The target is MutT from Nocardioides, an 8-oxo-dGTP pyrophosphatase of the NUDIX family.

Target sequence: MTVAFALVPASYVYLLREGGTGTEVLLQQRGPVPYMPGHWAAAAAGHVEPGETAYDAARREALEELGITDVALDFAFTMQRSQFGPAIEERVDWFFTARSWLGEPRVVEPEKAARLGWYALDALPEPMVPHEAYALAHLGSGVGYLTFGWGAPPHGGGPGRSIGAGSTARPQGGNP

The starting design is a 64-residue minibinder: MMTVAEVEALMRGAKQMDAQELNELKNAVNPVLAVYRKSGEDKEGERKLERMRDRLRKLLRYFM

The site on the target combines strand residues such as Y12 and H47, loops bearing P34, E49 and K112, and helical stretches carrying E61, E64, E65 and I88. The binder meets it with its second and third helices and its C-terminal residue. All structures and binding changes here come from computational prediction, with nothing measured at the bench.

What is the expected effect of K26Q? The binder's K26, in helix 2, hydrogen-bonds to target H47 and forms a salt bridge with E49. Binding is expected to stay about the same, and the starting design remains the running best. The glutamine rests against target E49 and hydrogen-bonds to it, as the binder's N30 now does too, so neutral polar contacts may compensate for the lost charge pair.

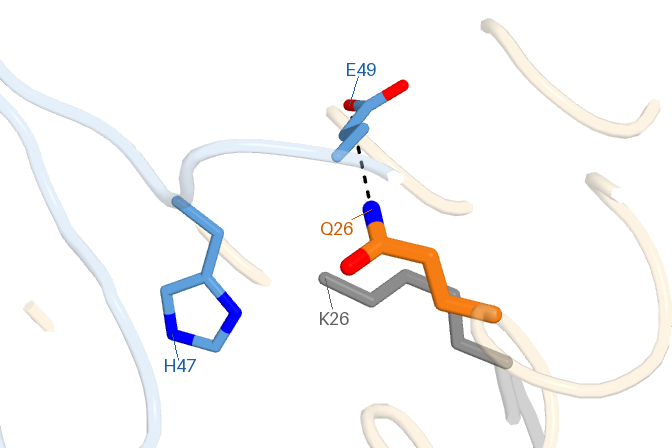
K26Q beside target H47 and E49, with the old side chain gray, the new one orange and target residues blue. In every panel, a dashed line is a polar contact in that particular model; some don't hold up in repeat predictions, and the text doesn't count them.

Should A19V and R61Q go forward together? The binder's A19, in helix 2, touches target I88, while its R61, in helix 3, forms salt bridges with target E61, E64, E65 and E109. No, predicted binding falls sharply. The variant has no reliable placement on the target. Removing a positive charge from among four glutamates is a plausible cause, but the pair does not separate the two substitutions.

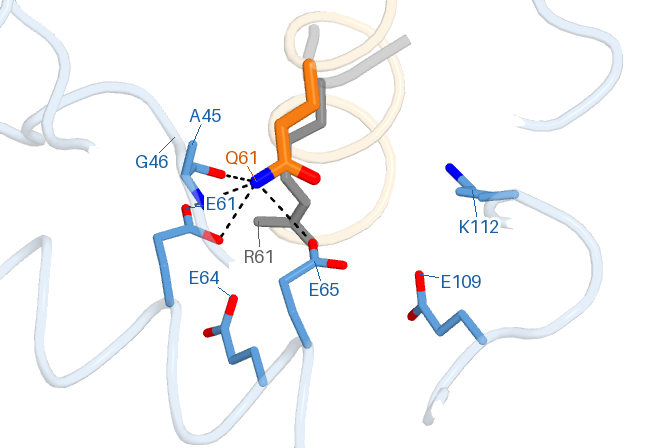
R61Q with target residues including E61, E64, E65 and E109.

Are N23L and L60Y cause for worry or for hope? The binder's N23 lies against target I88, and its L60 against target H47. Binding is predicted to worsen, so neither is kept. The leucine reaches target V8, A87 and I88, and the tyrosine touches H47 and I88, but the binder's M64 loses target Y12. The added bulk may unsettle the C-terminus, though either substitution could be responsible.

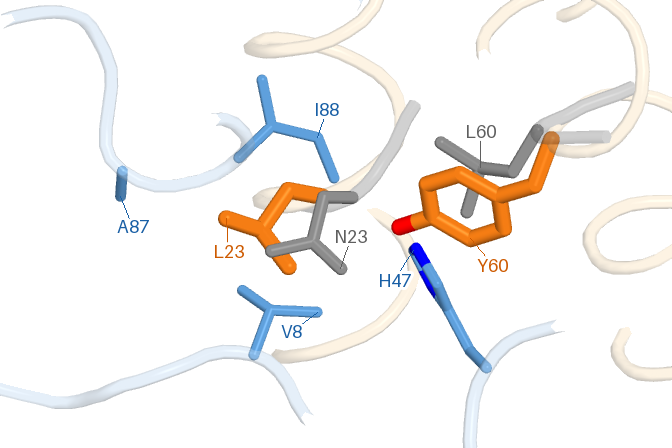
N23L and L60Y with target V8, H47, A87 and I88.

Could K58E shift the interaction either way? The binder's K58, in helix 3, only grazes target E64 and E109. It likely weakens binding and is set aside. The new glutamate sits near target E109, suggesting that even a peripheral residue feels repulsion from this acidic surface.

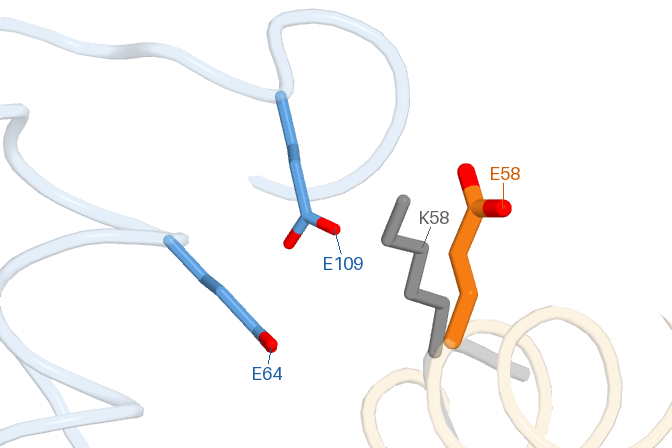
K58E near target E64 and E109.

What happens if we introduce F63R and M64S? The binder's F63 rests on target P34 and Y35, and its terminal M64 nestles against target Y12, A45, G46 and H47. Predicted binding drops steeply, and the variant is rejected. No convincing complex emerges, perhaps because two hydrophobic contacts give way to polar side chains at once.

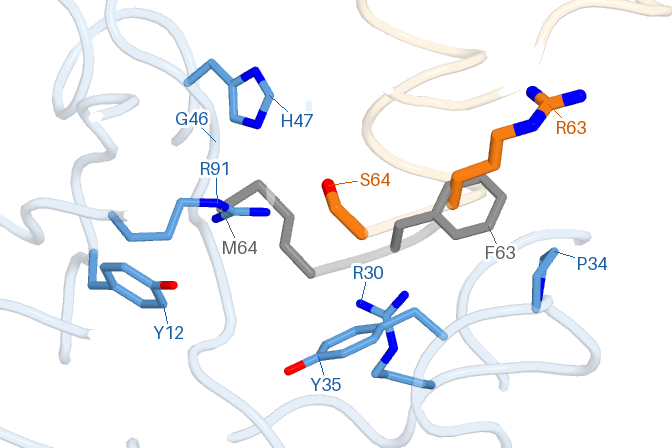
F63R and M64S with target residues including Y12, P34, Y35 and H47.

What should we expect from F63I, which puts a branched aliphatic group where the ring meets target P34 and Y35? It is expected to diminish binding, so phenylalanine stays. Isoleucine keeps target P34 but loses Y35, and several polar contacts shift elsewhere. Hydrophobicity alone seems insufficient, and the ring's reach or flat shape probably matters.

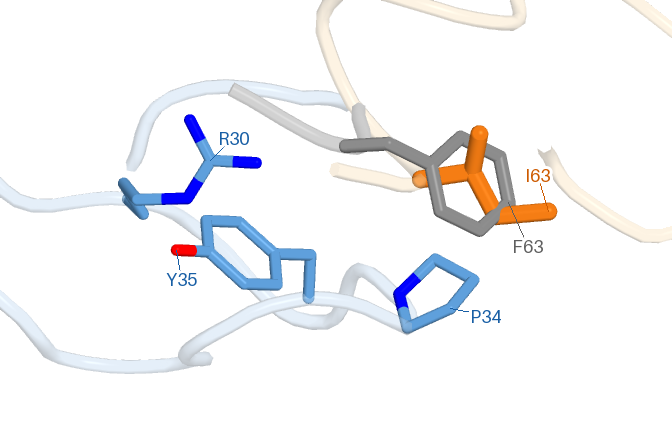
F63I with target R30, P34 and Y35.

Does K26I deserve a place, replacing the lysine that contacts target H47 and E49? No, it seems to undermine binding severely in the prediction. The binder finds no dependable position. Since glutamine is tolerated here, the likely problem goes beyond lost charge: isoleucine offers these polar neighbours no hydrogen bond at all.

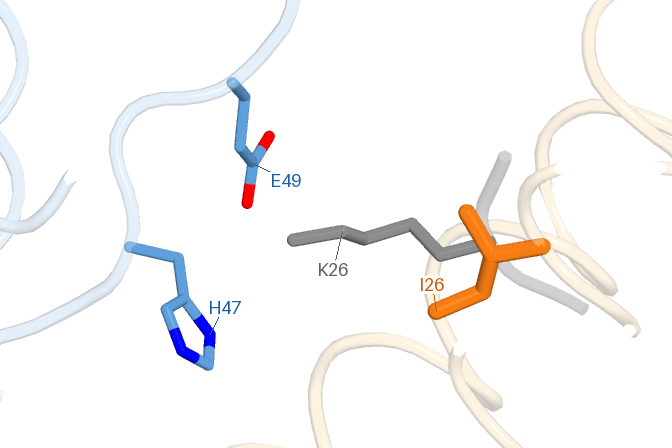
K26I beside target H47 and E49.

Should we be uneasy or hopeful about M64E, at the methionine lodged against target Y12, A45, G46 and H47? Binding is predicted to become far worse, and methionine is retained. No trustworthy arrangement is found. Tucking a carboxylate into this pocket probably costs too much in lost hydration, and the result fits the earlier loss with serine here.

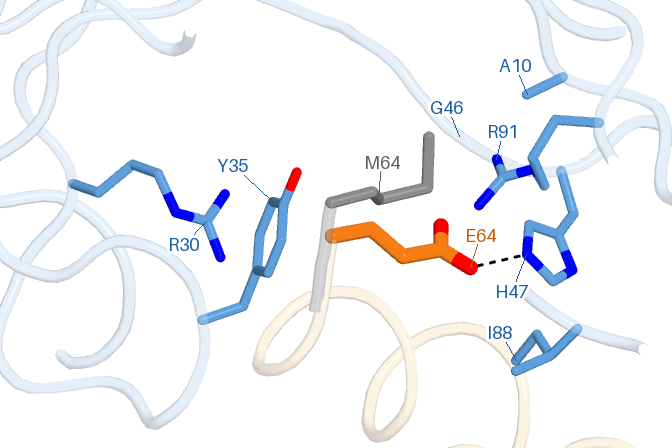
M64E with target residues including Y35, G46, H47 and R91.

Could K58Y with L60R weaken the interaction, or strengthen it? The binder's K58 brushes target E64 and E109, and its L60 leans on target H47. The pair likely weakens it greatly and is discarded. With no credible complex to inspect, we cannot tell whether losing the lysine or putting a long charged group in leucine's place matters more.

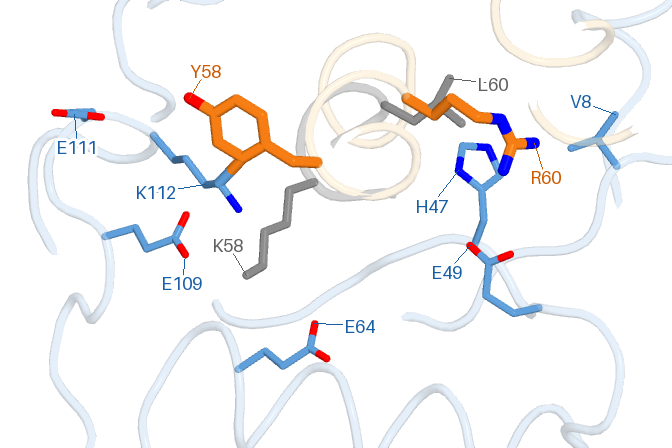
K58Y and L60R with target residues including H47, E49, E64 and E109.

Suppose we introduce Y62D: what happens to binding? The binder's Y62, at the end of helix 3, touches target V33, P34 and K112 and makes a backbone hydrogen bond to R30. Predicted binding increases, and this variant becomes the running best. Aspartate gives up target P34 but keeps the other contacts, adding a salt bridge to K112 and a backbone-to-backbone hydrogen bond with Y35. The binder's K58 also gains a backbone hydrogen bond to target K112, while a few polar contacts elsewhere are lost. A short acid probably suits that target lysine better than a bulky ring does.

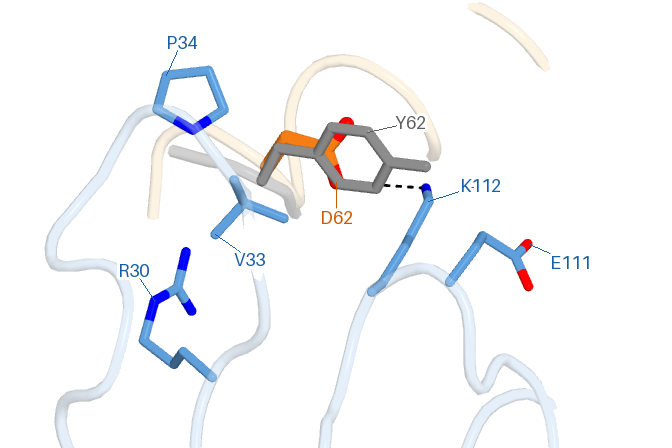
Y62D with target residues including R30, V33, P34 and K112.

On this new background, what is the expected effect of A19L with F63V? The binder's A19 touches target I88, and its F63 now rests on target P34 alone. Binding is expected to diminish drastically, so both are dropped. No reliable complex is modelled. Valine may repeat isoleucine's shortcoming at 63 and leucine may crowd target I88, but their shares are unknown.

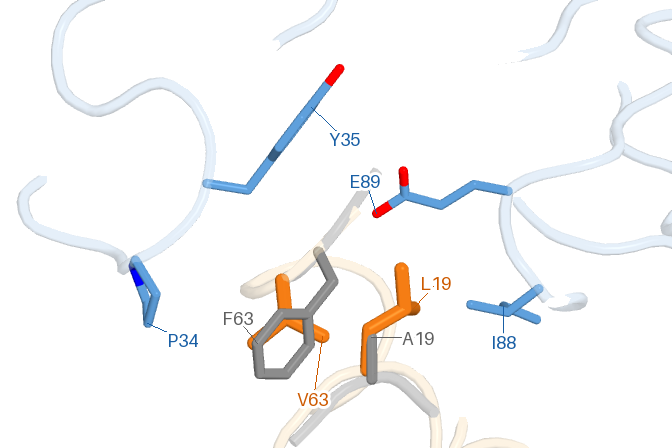
A19L and F63V with target P34, Y35, I88 and E89.

Should A19V be adopted by itself, at that same contact with target I88? No, it seems to reduce predicted binding. Valine still touches target I88, and the contacts offer no clear explanation, though a small side chain may simply fit better. The loss is milder than with A19V and R61Q together, which hints that R61Q added harm there, although the backgrounds differ.

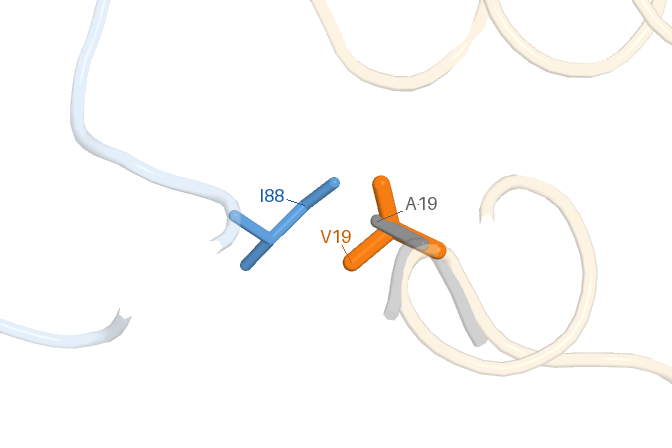
A19V beside target I88.

Is K58E a risk or an opportunity now that the binder's K58 makes a backbone hydrogen bond to target K112? Binding is predicted to worsen greatly, and lysine stays. The hydrogen bond survives, but the glutamate lies near both target E109 and E111. The binder's R61 also loses its salt bridge to target E65, and its D62 no longer sits snugly against target K112. Repulsion again seems likely, here apparently disturbing the neighbouring contacts.

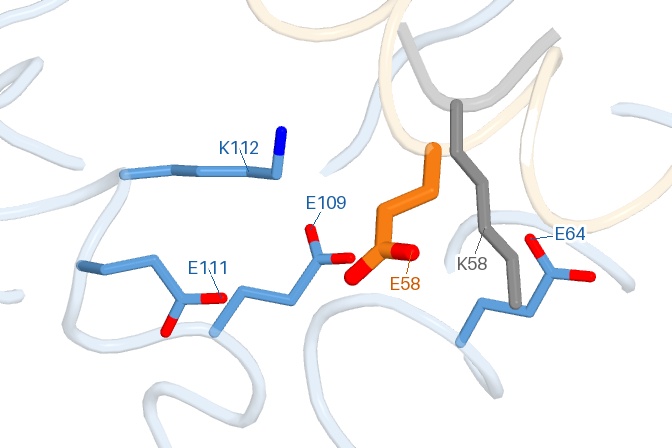
K58E with target E64, E109, E111 and K112.

Could D62K change the interaction, given that the binder's D62 pairs with target K112, touches V33 and bonds through backbone to R30 and Y35? It likely weakens binding a great deal and is not kept. Lysine preserves both backbone bonds and the contact with target V33, but loses K112 entirely. That points to side-chain charge as the reason aspartate is favored.

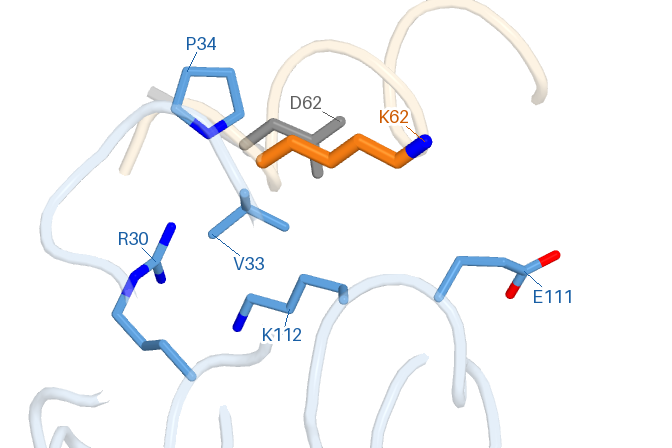
D62K with target residues including R30, V33 and K112.

What happens when Q20S and N23H are introduced in helix 2? The binder's Q20 lies on target P86, and its N23 on target I88. Predicted binding rises, giving a new running best that also retains Y62D. Serine only skims target P86 and I88, while histidine spreads over V8, A87 and I88. That broader packing may help, but leucine reached the same residues in a poorer variant, and neither substitution is tested alone.

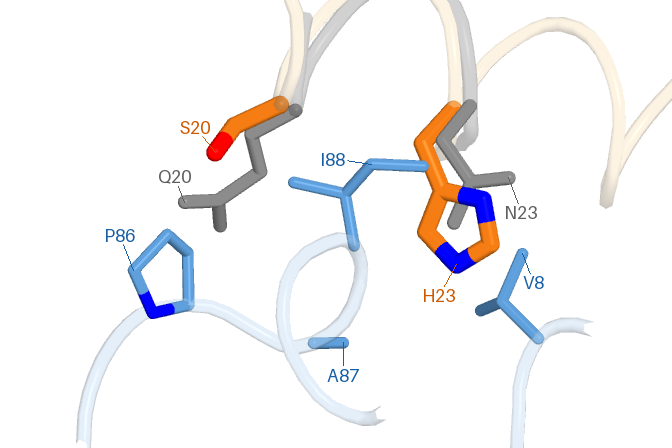
Q20S and N23H with target V8, P86, A87 and I88.

What effect should we expect from H23V with K26E? The binder's H23 covers target V8, A87 and I88, and its K26 forms a salt bridge with target E49. They are expected to diminish binding severely, and the running best stands. No convincing placement is found. Glutamate would plausibly repel target E49 and valine may cover less surface, but the two effects cannot be separated.

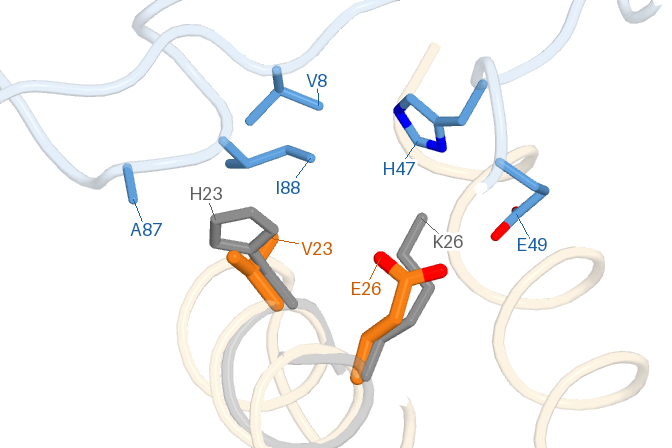
H23V and K26E with target V8, H47, E49, A87 and I88.

The best design overall carries Q20S, N23H and Y62D. It is predicted to bind far better than the start, with a confidently modelled interface.

Final sequence: MMTVAEVEALMRGAKQMDASELHELKNAVNPVLAVYRKSGEDKEGERKLERMRDRLRKLLRDFM

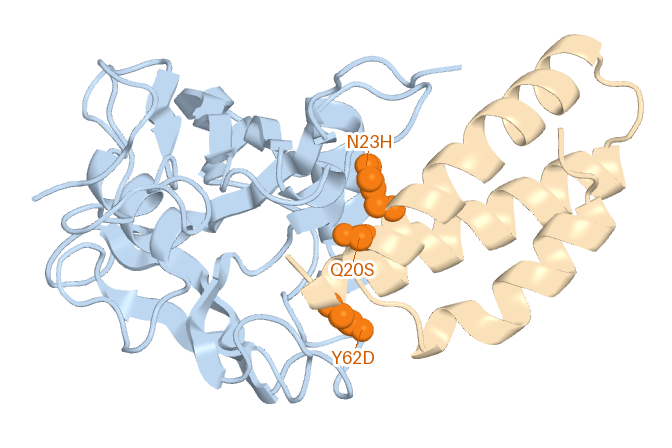
The whole final complex, with the target pale blue, the binder pale orange and side chains that differ from the start as orange spheres.

What, then, does this target want? The predictions favor a positive face on binder helix 3, with R53, R57 and R61 pairing with the target's glutamates and K58 beside them, followed by a short acid at 62 for target K112. They favor hydrophobic packing around those charges: binder L60 on target H47, the F63 ring on target P34, and M64 in the pocket by target Y12. In binder helix 2, they favor alanine at 19, serine at 20 together with histidine at 23, and a hydrogen-bond donor such as lysine or glutamine at 26, facing target E49. They disfavor acids at binder positions 58 and 64, lysine at 62, isoleucine at 26 or 63, and extra bulk at 19.